# Substitutions in a nanobody designed against a bacterial acyltransferase

Target, a bacterial acyltransferase: MQTPQSEILPYQISFPGLPLAVYRELAAHLRQVEGVEPYLIPQQSREFDYNQSQIEGLWIQFGENADSTCRQRVDQILAYYRNRYCSG

Starting nanobody, numbered sequentially rather than by an antibody scheme: QVQLVESGGGLVQPGGSLRLSCAASGITSRIIIGGWYRQAPGKQRELVARSPLGQPPTYADSVKGRFTISRDNDKSTVYLQMNSLKPEDTAVYYCNIMTPNRRPGELDPSWGQGTQVTVSS

Predicted complex (target, then binder):
């Protein structure tokens, strides 16, 4: 069975504790993949003296021109950042 | 600057319905995440419904089956259809939208001023 081109669903992923500057770098790398639209999601809770990360996570949207390899390329980039900054 | 105009609140009897609207202006791209929050007196603000672009909406357990979030991306408007209203739904309802308005690829949250919903006989 063949689906129409690009049923790549958007999704959210987060890296707890990752600094804003690194999130921006990650988003820039993801944006270089044709058909991929990453969005940094700001932290929604606002408490006095809050020490949480400024970023809740990334929303990864795929455009209509995304091809079948876009998800694999995104996964490769995410794995690089997870291994480099989120060892465990 | 992003401006949100909320409307549709008011006083309604238990079992009634209201439709909230939140029209956004001053945005330069589509709404990536739209949502409704509420705050009852003496309570913390809580998520009611969230509508991410391209994904099914999510709802607080207390409103599932009664409330429906929807959006009109061409009009930059988010809606909340509230059916079978109960006294415990009484709260100020706040629209929240997230757009990459200031920077590409970074969502900037915008909040409405709130609209009162009161469910009482």
């Amino acid at each position: 069975m063949q689906t129409p081109q690009s049923e790549i669903l958007p999704y959210q992923i987060s890296f707890p504790g990752l600094p804003l500057a690194v999130y921006r770098e990650l988003a820039a790398h993801l944006r270089q993949v044709e058909g991929v639209e990453p969005y940094l999601i700001p932290q929604q809770s606002r408490e006095f003296d809050y020490n949480q990360s400024q970023i809740e996570g990334l929303w990864i949207q795929f455009g209509e021109n995304a091809d079948s390899t876009c998800r694999q390329r995104v996964d490769q980039i995410l794995a690089y950042y997870r291994n480099r900054y989120c060892s465990g | 600057q992003v401006q949100l105009v909320e409307s549709g609140g008011g006083l309604v009897q238990p079992g009634g319905s209201l439709r909230l609207s939140c029209a956004a202006s001053g945005i330069t791209s589509r709404i990536i995440i739209g949502g409704w929050y509420r705050q009852a007196p003496g309570k913390q603000r809580e998520l009611v419904a969230r509508s991410p672009l391209g994904q099914p909406p999510t709802y607080a357990d207390s409103v599932k089956g009664r409330f429906t979030i929807s959006r009109d991306n061409d009009k930059s408007t988010v809606y909340l259809q509230m059916n079978s209203l109960k006294p415990e739904d009484t709260a100020v309802y706040y629209c929240n939208i997230m757009t990459p308005n200031r920077r590409p690829g970074e969502l900037d949250p915008s909040w409405g001023q709130g609209t009162q919903v009161t469910v009482s006989s």

All structures and outcomes here were computed, and none was checked by experiment.

## CDR3 and the target strand around Leu40

The first mutant carried E106I, replacing a CDR3 glutamate that lay against target Arg24 and Leu40 and formed a salt bridge with the arginine. Predicted affinity rose, and this mutant became the template. Ile106 packed against target Leu40 and Pro42, suggesting that nonpolar contact suited the site better than the charge pair. Contacts also shifted elsewhere: binder Asn96 gained a hydrogen bond to target Gln44, while binder Arg30 lost its salt bridge to target Glu37.

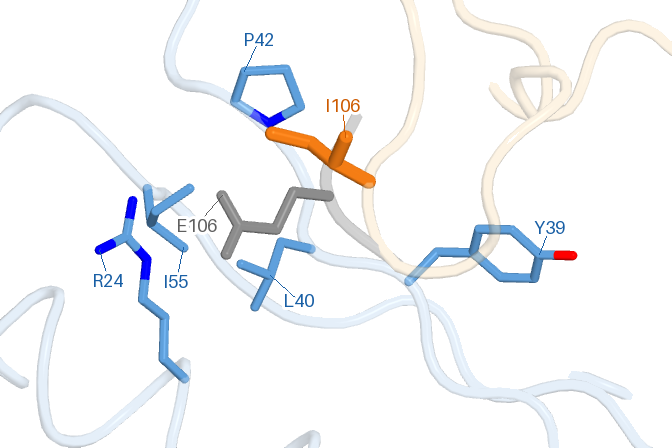
E106I near target Arg24, Leu40 and Pro42, with the old side chain in gray, the new one in orange and target residues in blue. Dashes in these pictures mark polar contacts in a single prediction; the text follows the consensus of the predictions, so the two can differ.

P100L replaced a proline resting on target Tyr39. The modelled interaction was essentially unchanged, and the template was retained. Leucine met the same ring, so either nonpolar side chain apparently served.

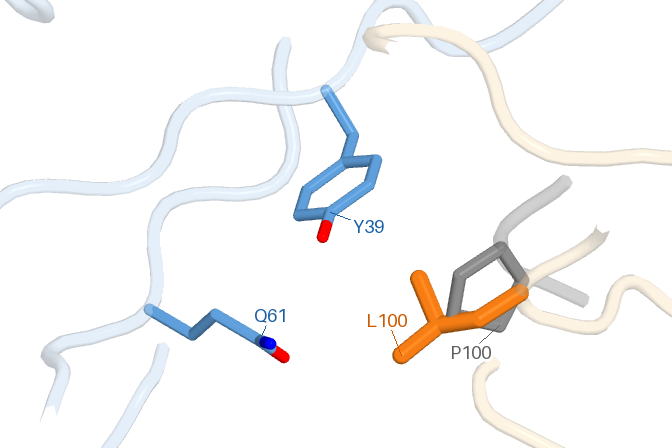
P100L with target Tyr39 and Gln61.

L107V shortened a residue that contacted target Tyr39 and made a backbone hydrogen bond with target Leu40. The mutant was predicted to bind worse and was dropped. Valine kept both contacts and also touched target Ile41, so local contacts did not explain the decline. Farther away, binder Gln55 and Asn96 lost contact with target Tyr11 and Gln44, respectively.

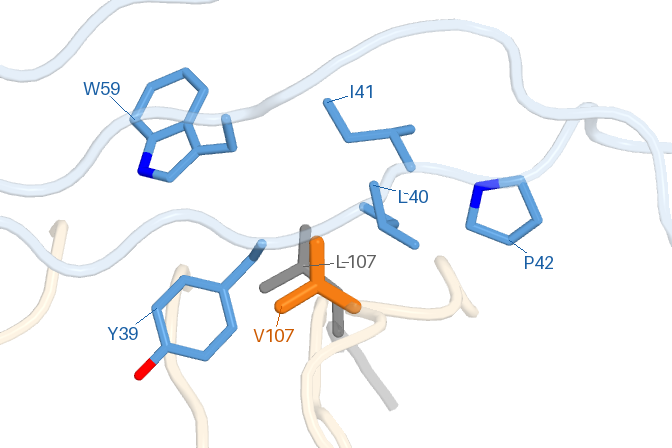
L107V beside target Tyr39, Leu40 and Ile41.

## The surface from Tyr39 to Trp59

In CDR2, L53S altered a leucine lying against target Trp59. Predicted affinity held steady, and Leu53 stayed. Serine still reached the indole ring, implying that a large hydrophobic side chain was unnecessary here.

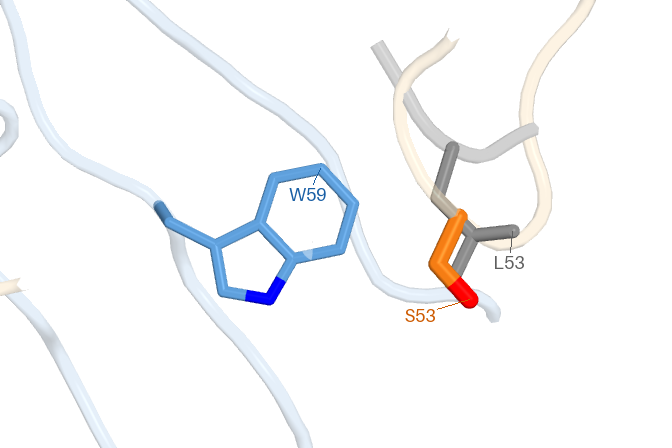
L53S next to target Trp59.

I32P+L107V changed a CDR1 isoleucine in contact with target Trp59, together with the leucine on target Tyr39. The pair was predicted to destabilize the complex severely and was discarded. No reliable binding mode emerged. L107V alone had cost less, which implicated proline, perhaps through distortion of the CDR1 backbone, although I32P was not tested separately.

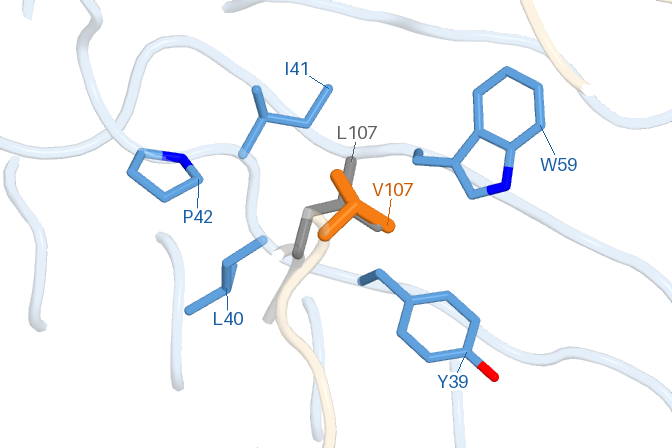
The L107V substitution of I32P+L107V, with target Tyr39, Leu40 and Ile41.

M98I replaced a CDR3 methionine that spanned target Ile41 and Gln44. The modelled interaction became much weaker, so Met98 was kept. The nanobody could no longer be placed with confidence. Isoleucine is also hydrophobic, but its shorter, β-branched side chain may have been unable to fit where flexible methionine did.

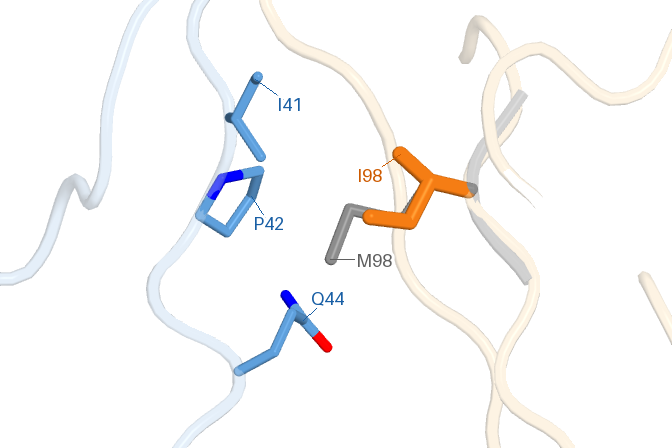
M98I near target Ile41, Pro42 and Gln44.

R50E reversed the charge of a CDR2 arginine that formed a salt bridge with target Glu56. Predicted binding was about the same, and the template stood. Glu50 now sat close to a like charge without evident penalty, suggesting that the bridge had contributed little.

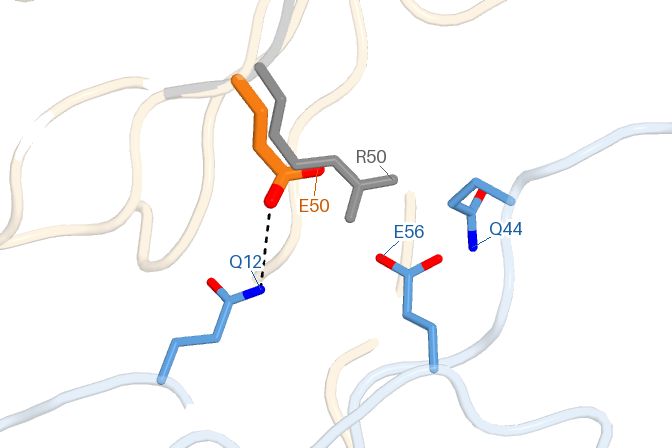
R50E with target Gln12, Gln44 and Glu56.

L107Y introduced an aromatic ring in place of the leucine beside target Tyr39 and Leu40. Predicted affinity fell sharply, and the mutant was rejected. The model gave no dependable arrangement of the two chains. Together with the valine result, this pointed to a shape requirement that leucine met better than a smaller or a bulkier residue.

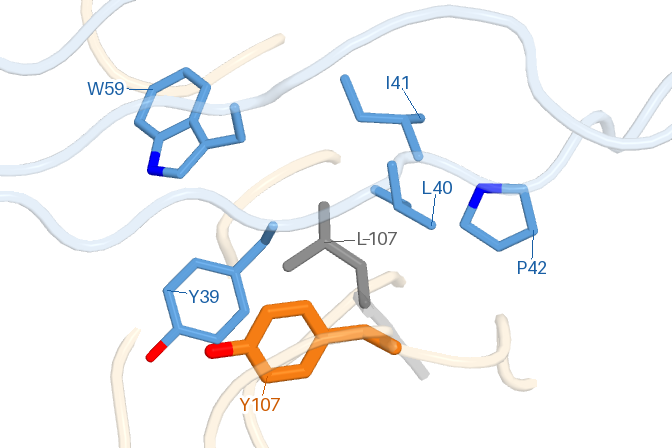
L107Y laid onto the template's pose, with target Tyr39, Leu40, Ile41 and Trp59.

G105E added a side chain to a glycine whose backbone was hydrogen-bonded to that of target Leu40. The modelled interaction became neither stronger nor weaker, and glycine remained. Glu105 preserved the bond and formed a salt bridge with Arg31 on a target helix. Binder Asn96 and Trp111 lost their hydrogen bonds to target Gln44, however, possibly offsetting the gain.

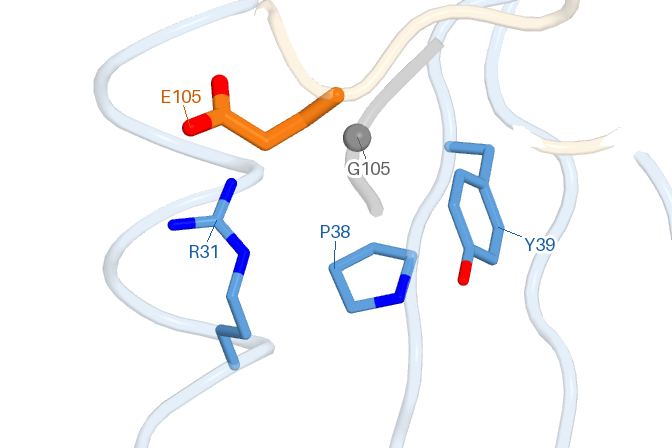
G105E near target Arg31, Pro38 and Tyr39.

## Contacts with Trp59 and the Gln44 loop

L53W+N96K enlarged the leucine on target Trp59 and replaced the asparagine hydrogen-bonded to target Gln44. Predicted affinity hardly moved, and neither substitution was adopted. Trp53 spread across target Pro10, Trp59 and Gln61, whereas Lys96 only grazed Gln44. Binder Met98 and Pro109 also lost packing contacts. Gains and losses may have cancelled, but the two effects could not be separated.

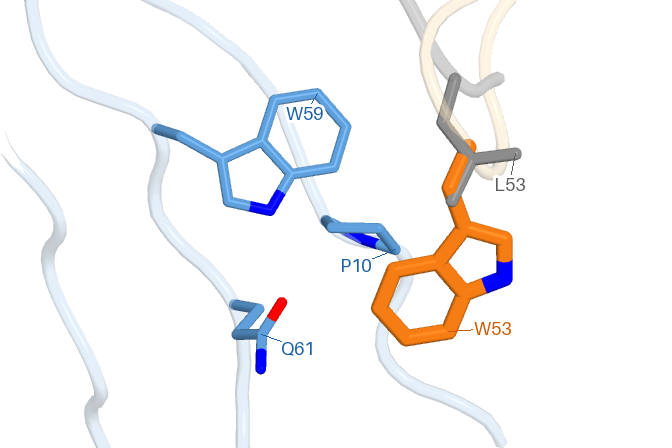
The L53W substitution of L53W+N96K, with target Pro10, Trp59 and Gln61.

With L53M, the leucine on target Trp59 became an unbranched residue. This mutant was predicted to bind much like the template, which was retained. Methionine made the same contact, further evidence that the position was permissive.

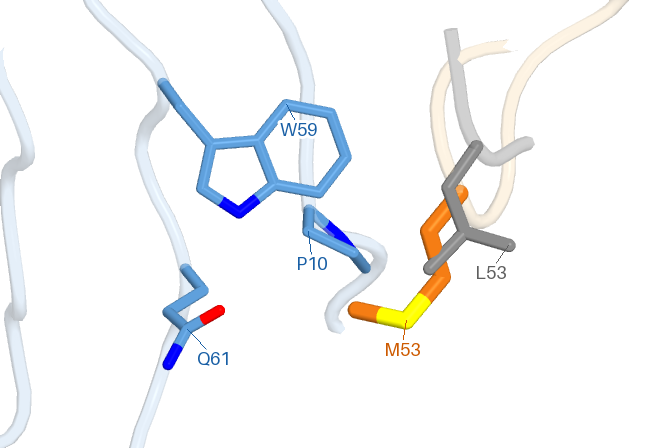
L53M among target Pro10, Trp59 and Gln61.

M98E+L107V put a charge in place of the methionine on target Ile41 and Gln44 and shortened the leucine on target Tyr39. The mutant was predicted to bind far worse and was set aside. No credible docked structure was obtained. The loss exceeded that of L107V alone, plausibly because glutamate, like isoleucine, could not reproduce methionine's long, nonpolar contact.

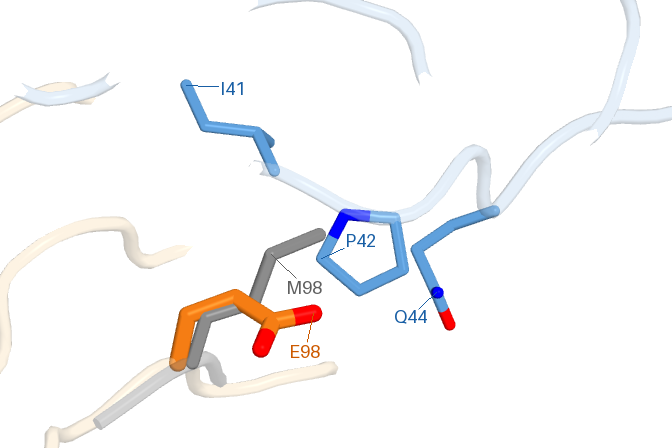
The M98E substitution of M98E+L107V laid onto the template's pose, with target Ile41, Pro42 and Gln44.

P109L replaced a CDR3 proline nestled against target Pro42 and Gln44. The substitution was predicted to destabilize the complex and was not kept. Leu109 touched only Gln44, and framework Trp111 lost its hydrogen bond to that target residue. Proline's rigid ring may have helped shape this end of the loop.

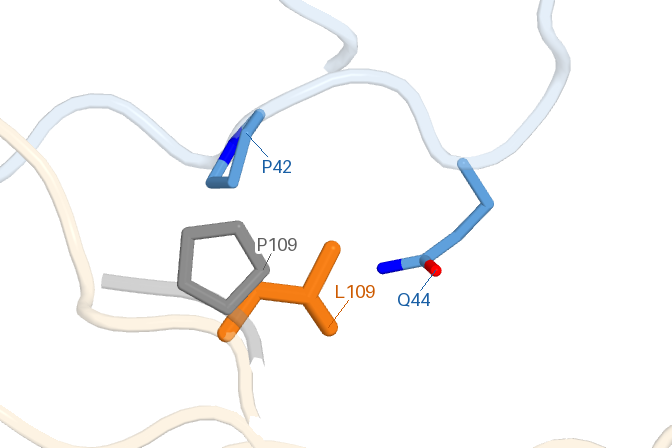
P109L beside target Pro42 and Gln44.

## CDR2 and its contacts around Gln12

P52I+L53I changed a proline that only brushed target Gln12 and Trp59, along with the neighbouring leucine on Trp59. The modelled interaction grew stronger, and the double mutant became the template. Ile52 packed against Gln12, while Ile53 kept the Trp59 contact and added a hydrogen bond to it through the binder backbone. Binder Arg30 gained a hydrogen bond to target Gln61, and Asn96 lost its bond to Gln44. CDR2 may have settled more closely onto the target, though neither substitution could be credited alone.

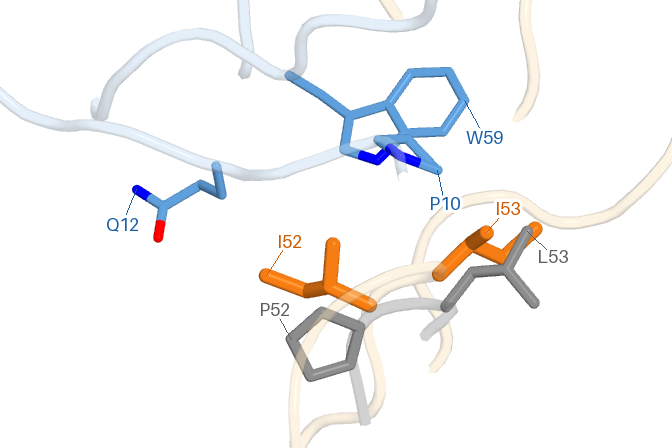
P52I+L53I with target Pro10, Gln12 and Trp59.

I53V trimmed the isoleucine that packed against and hydrogen-bonded to target Trp59. Predicted affinity was unaffected, and Ile53 stayed. Valine preserved both interactions, so the extra carbon appeared dispensable.

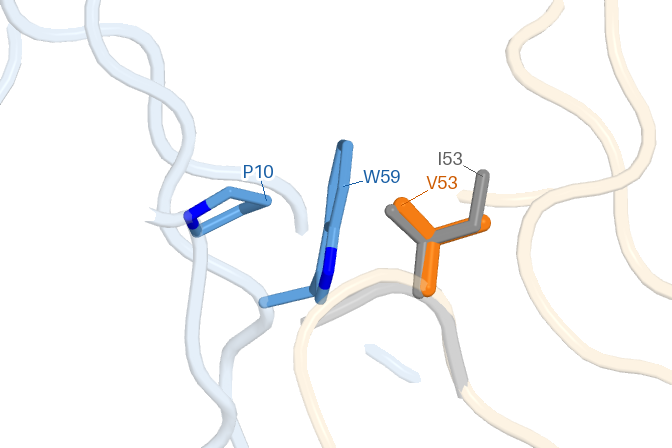
I53V near target Pro10 and Trp59.

## The interface periphery

P104A replaced a CDR3 proline that had no persistent contact with the target. The mutant was predicted to bind better and became the template. Alanine made no lasting contact either, but binder Arg102 formed a salt bridge with target Glu37, and Met98 extended its packing to target Pro42. Removing proline's backbone constraint probably let the loop adjust.

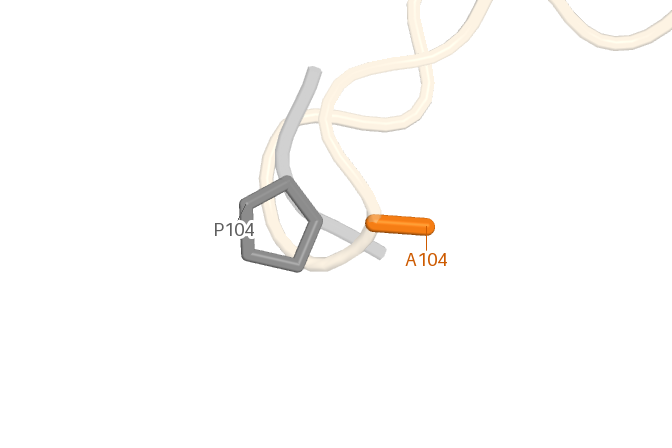
P104A, with no target residue close enough to be drawn.

Q55A+T99I removed a glutamine that lay against target Gln12 and hydrogen-bonded to its backbone, and replaced a threonine lacking stable target contacts. The modelled interaction stayed at about the same strength, and the pair was not adopted. Neither new residue engaged the target consistently. The Gln55 bond therefore seemed expendable, unless T99I compensated indirectly.

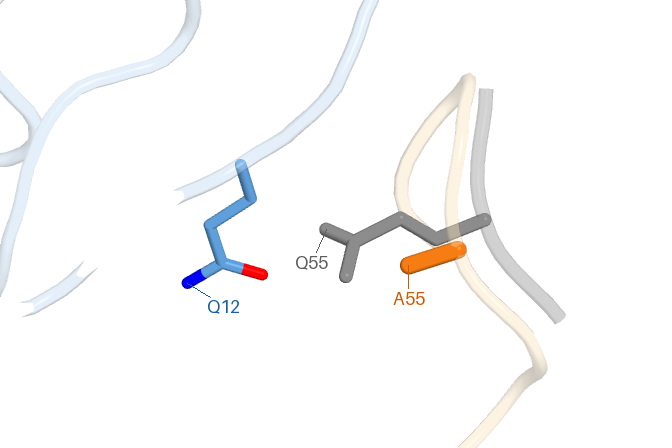
The Q55A substitution of Q55A+T99I, with target Gln12.

## The resulting interface

The best design carried P52I+L53I+P104A+E106I. It had a confidently modelled interface and was predicted to bind far better than the starting nanobody.

Final sequence: QVQLVESGGGLVQPGGSLRLSCAASGITSRIIIGGWYRQAPGKQRELVARSIIGQPPTYADSVKGRFTISRDNDKSTVYLQMNSLKPEDTAVYYCNIMTPNRRAGILDPSWGQGTQVTVSS

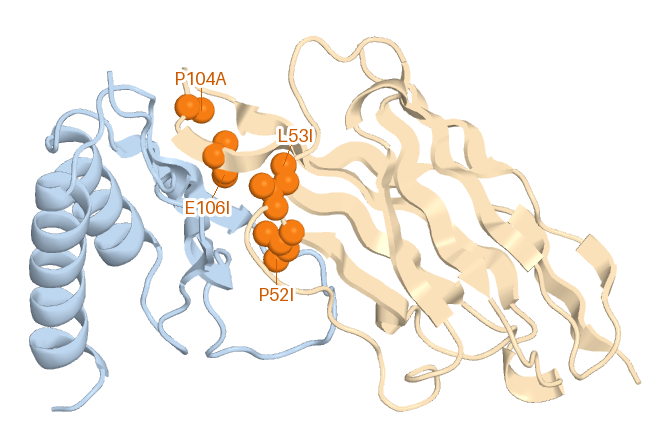
The final complex, with the target in pale blue, the binder in pale orange and side chains that differ from the start as orange spheres.

The predictions favored a CDR3 lying along the target strand from Tyr39 to Pro42, with backbone hydrogen bonds from binder positions 105 and 107 to target Leu40. The preferred side chains were nonpolar and of particular shapes: flexible methionine at 98, leucine at 107, proline at 109 and isoleucine rather than glutamate at 106. Alanine was favored over proline at 104, apparently for loop conformation.

Target Trp59 provided a second anchor, contacted by binder Ile32 and Ile53. The models preferred the Ile52 and Ile53 pair, although position 53 accepted varied side chains. Salt bridges at binder positions 50 and 105 and the Gln55 hydrogen bond brought no clear predicted benefit. The changes to avoid were isoleucine at 98, valine or tyrosine at 107 and leucine at 109, and probably also proline at 32 and glutamate at 98, each tested only alongside L107V.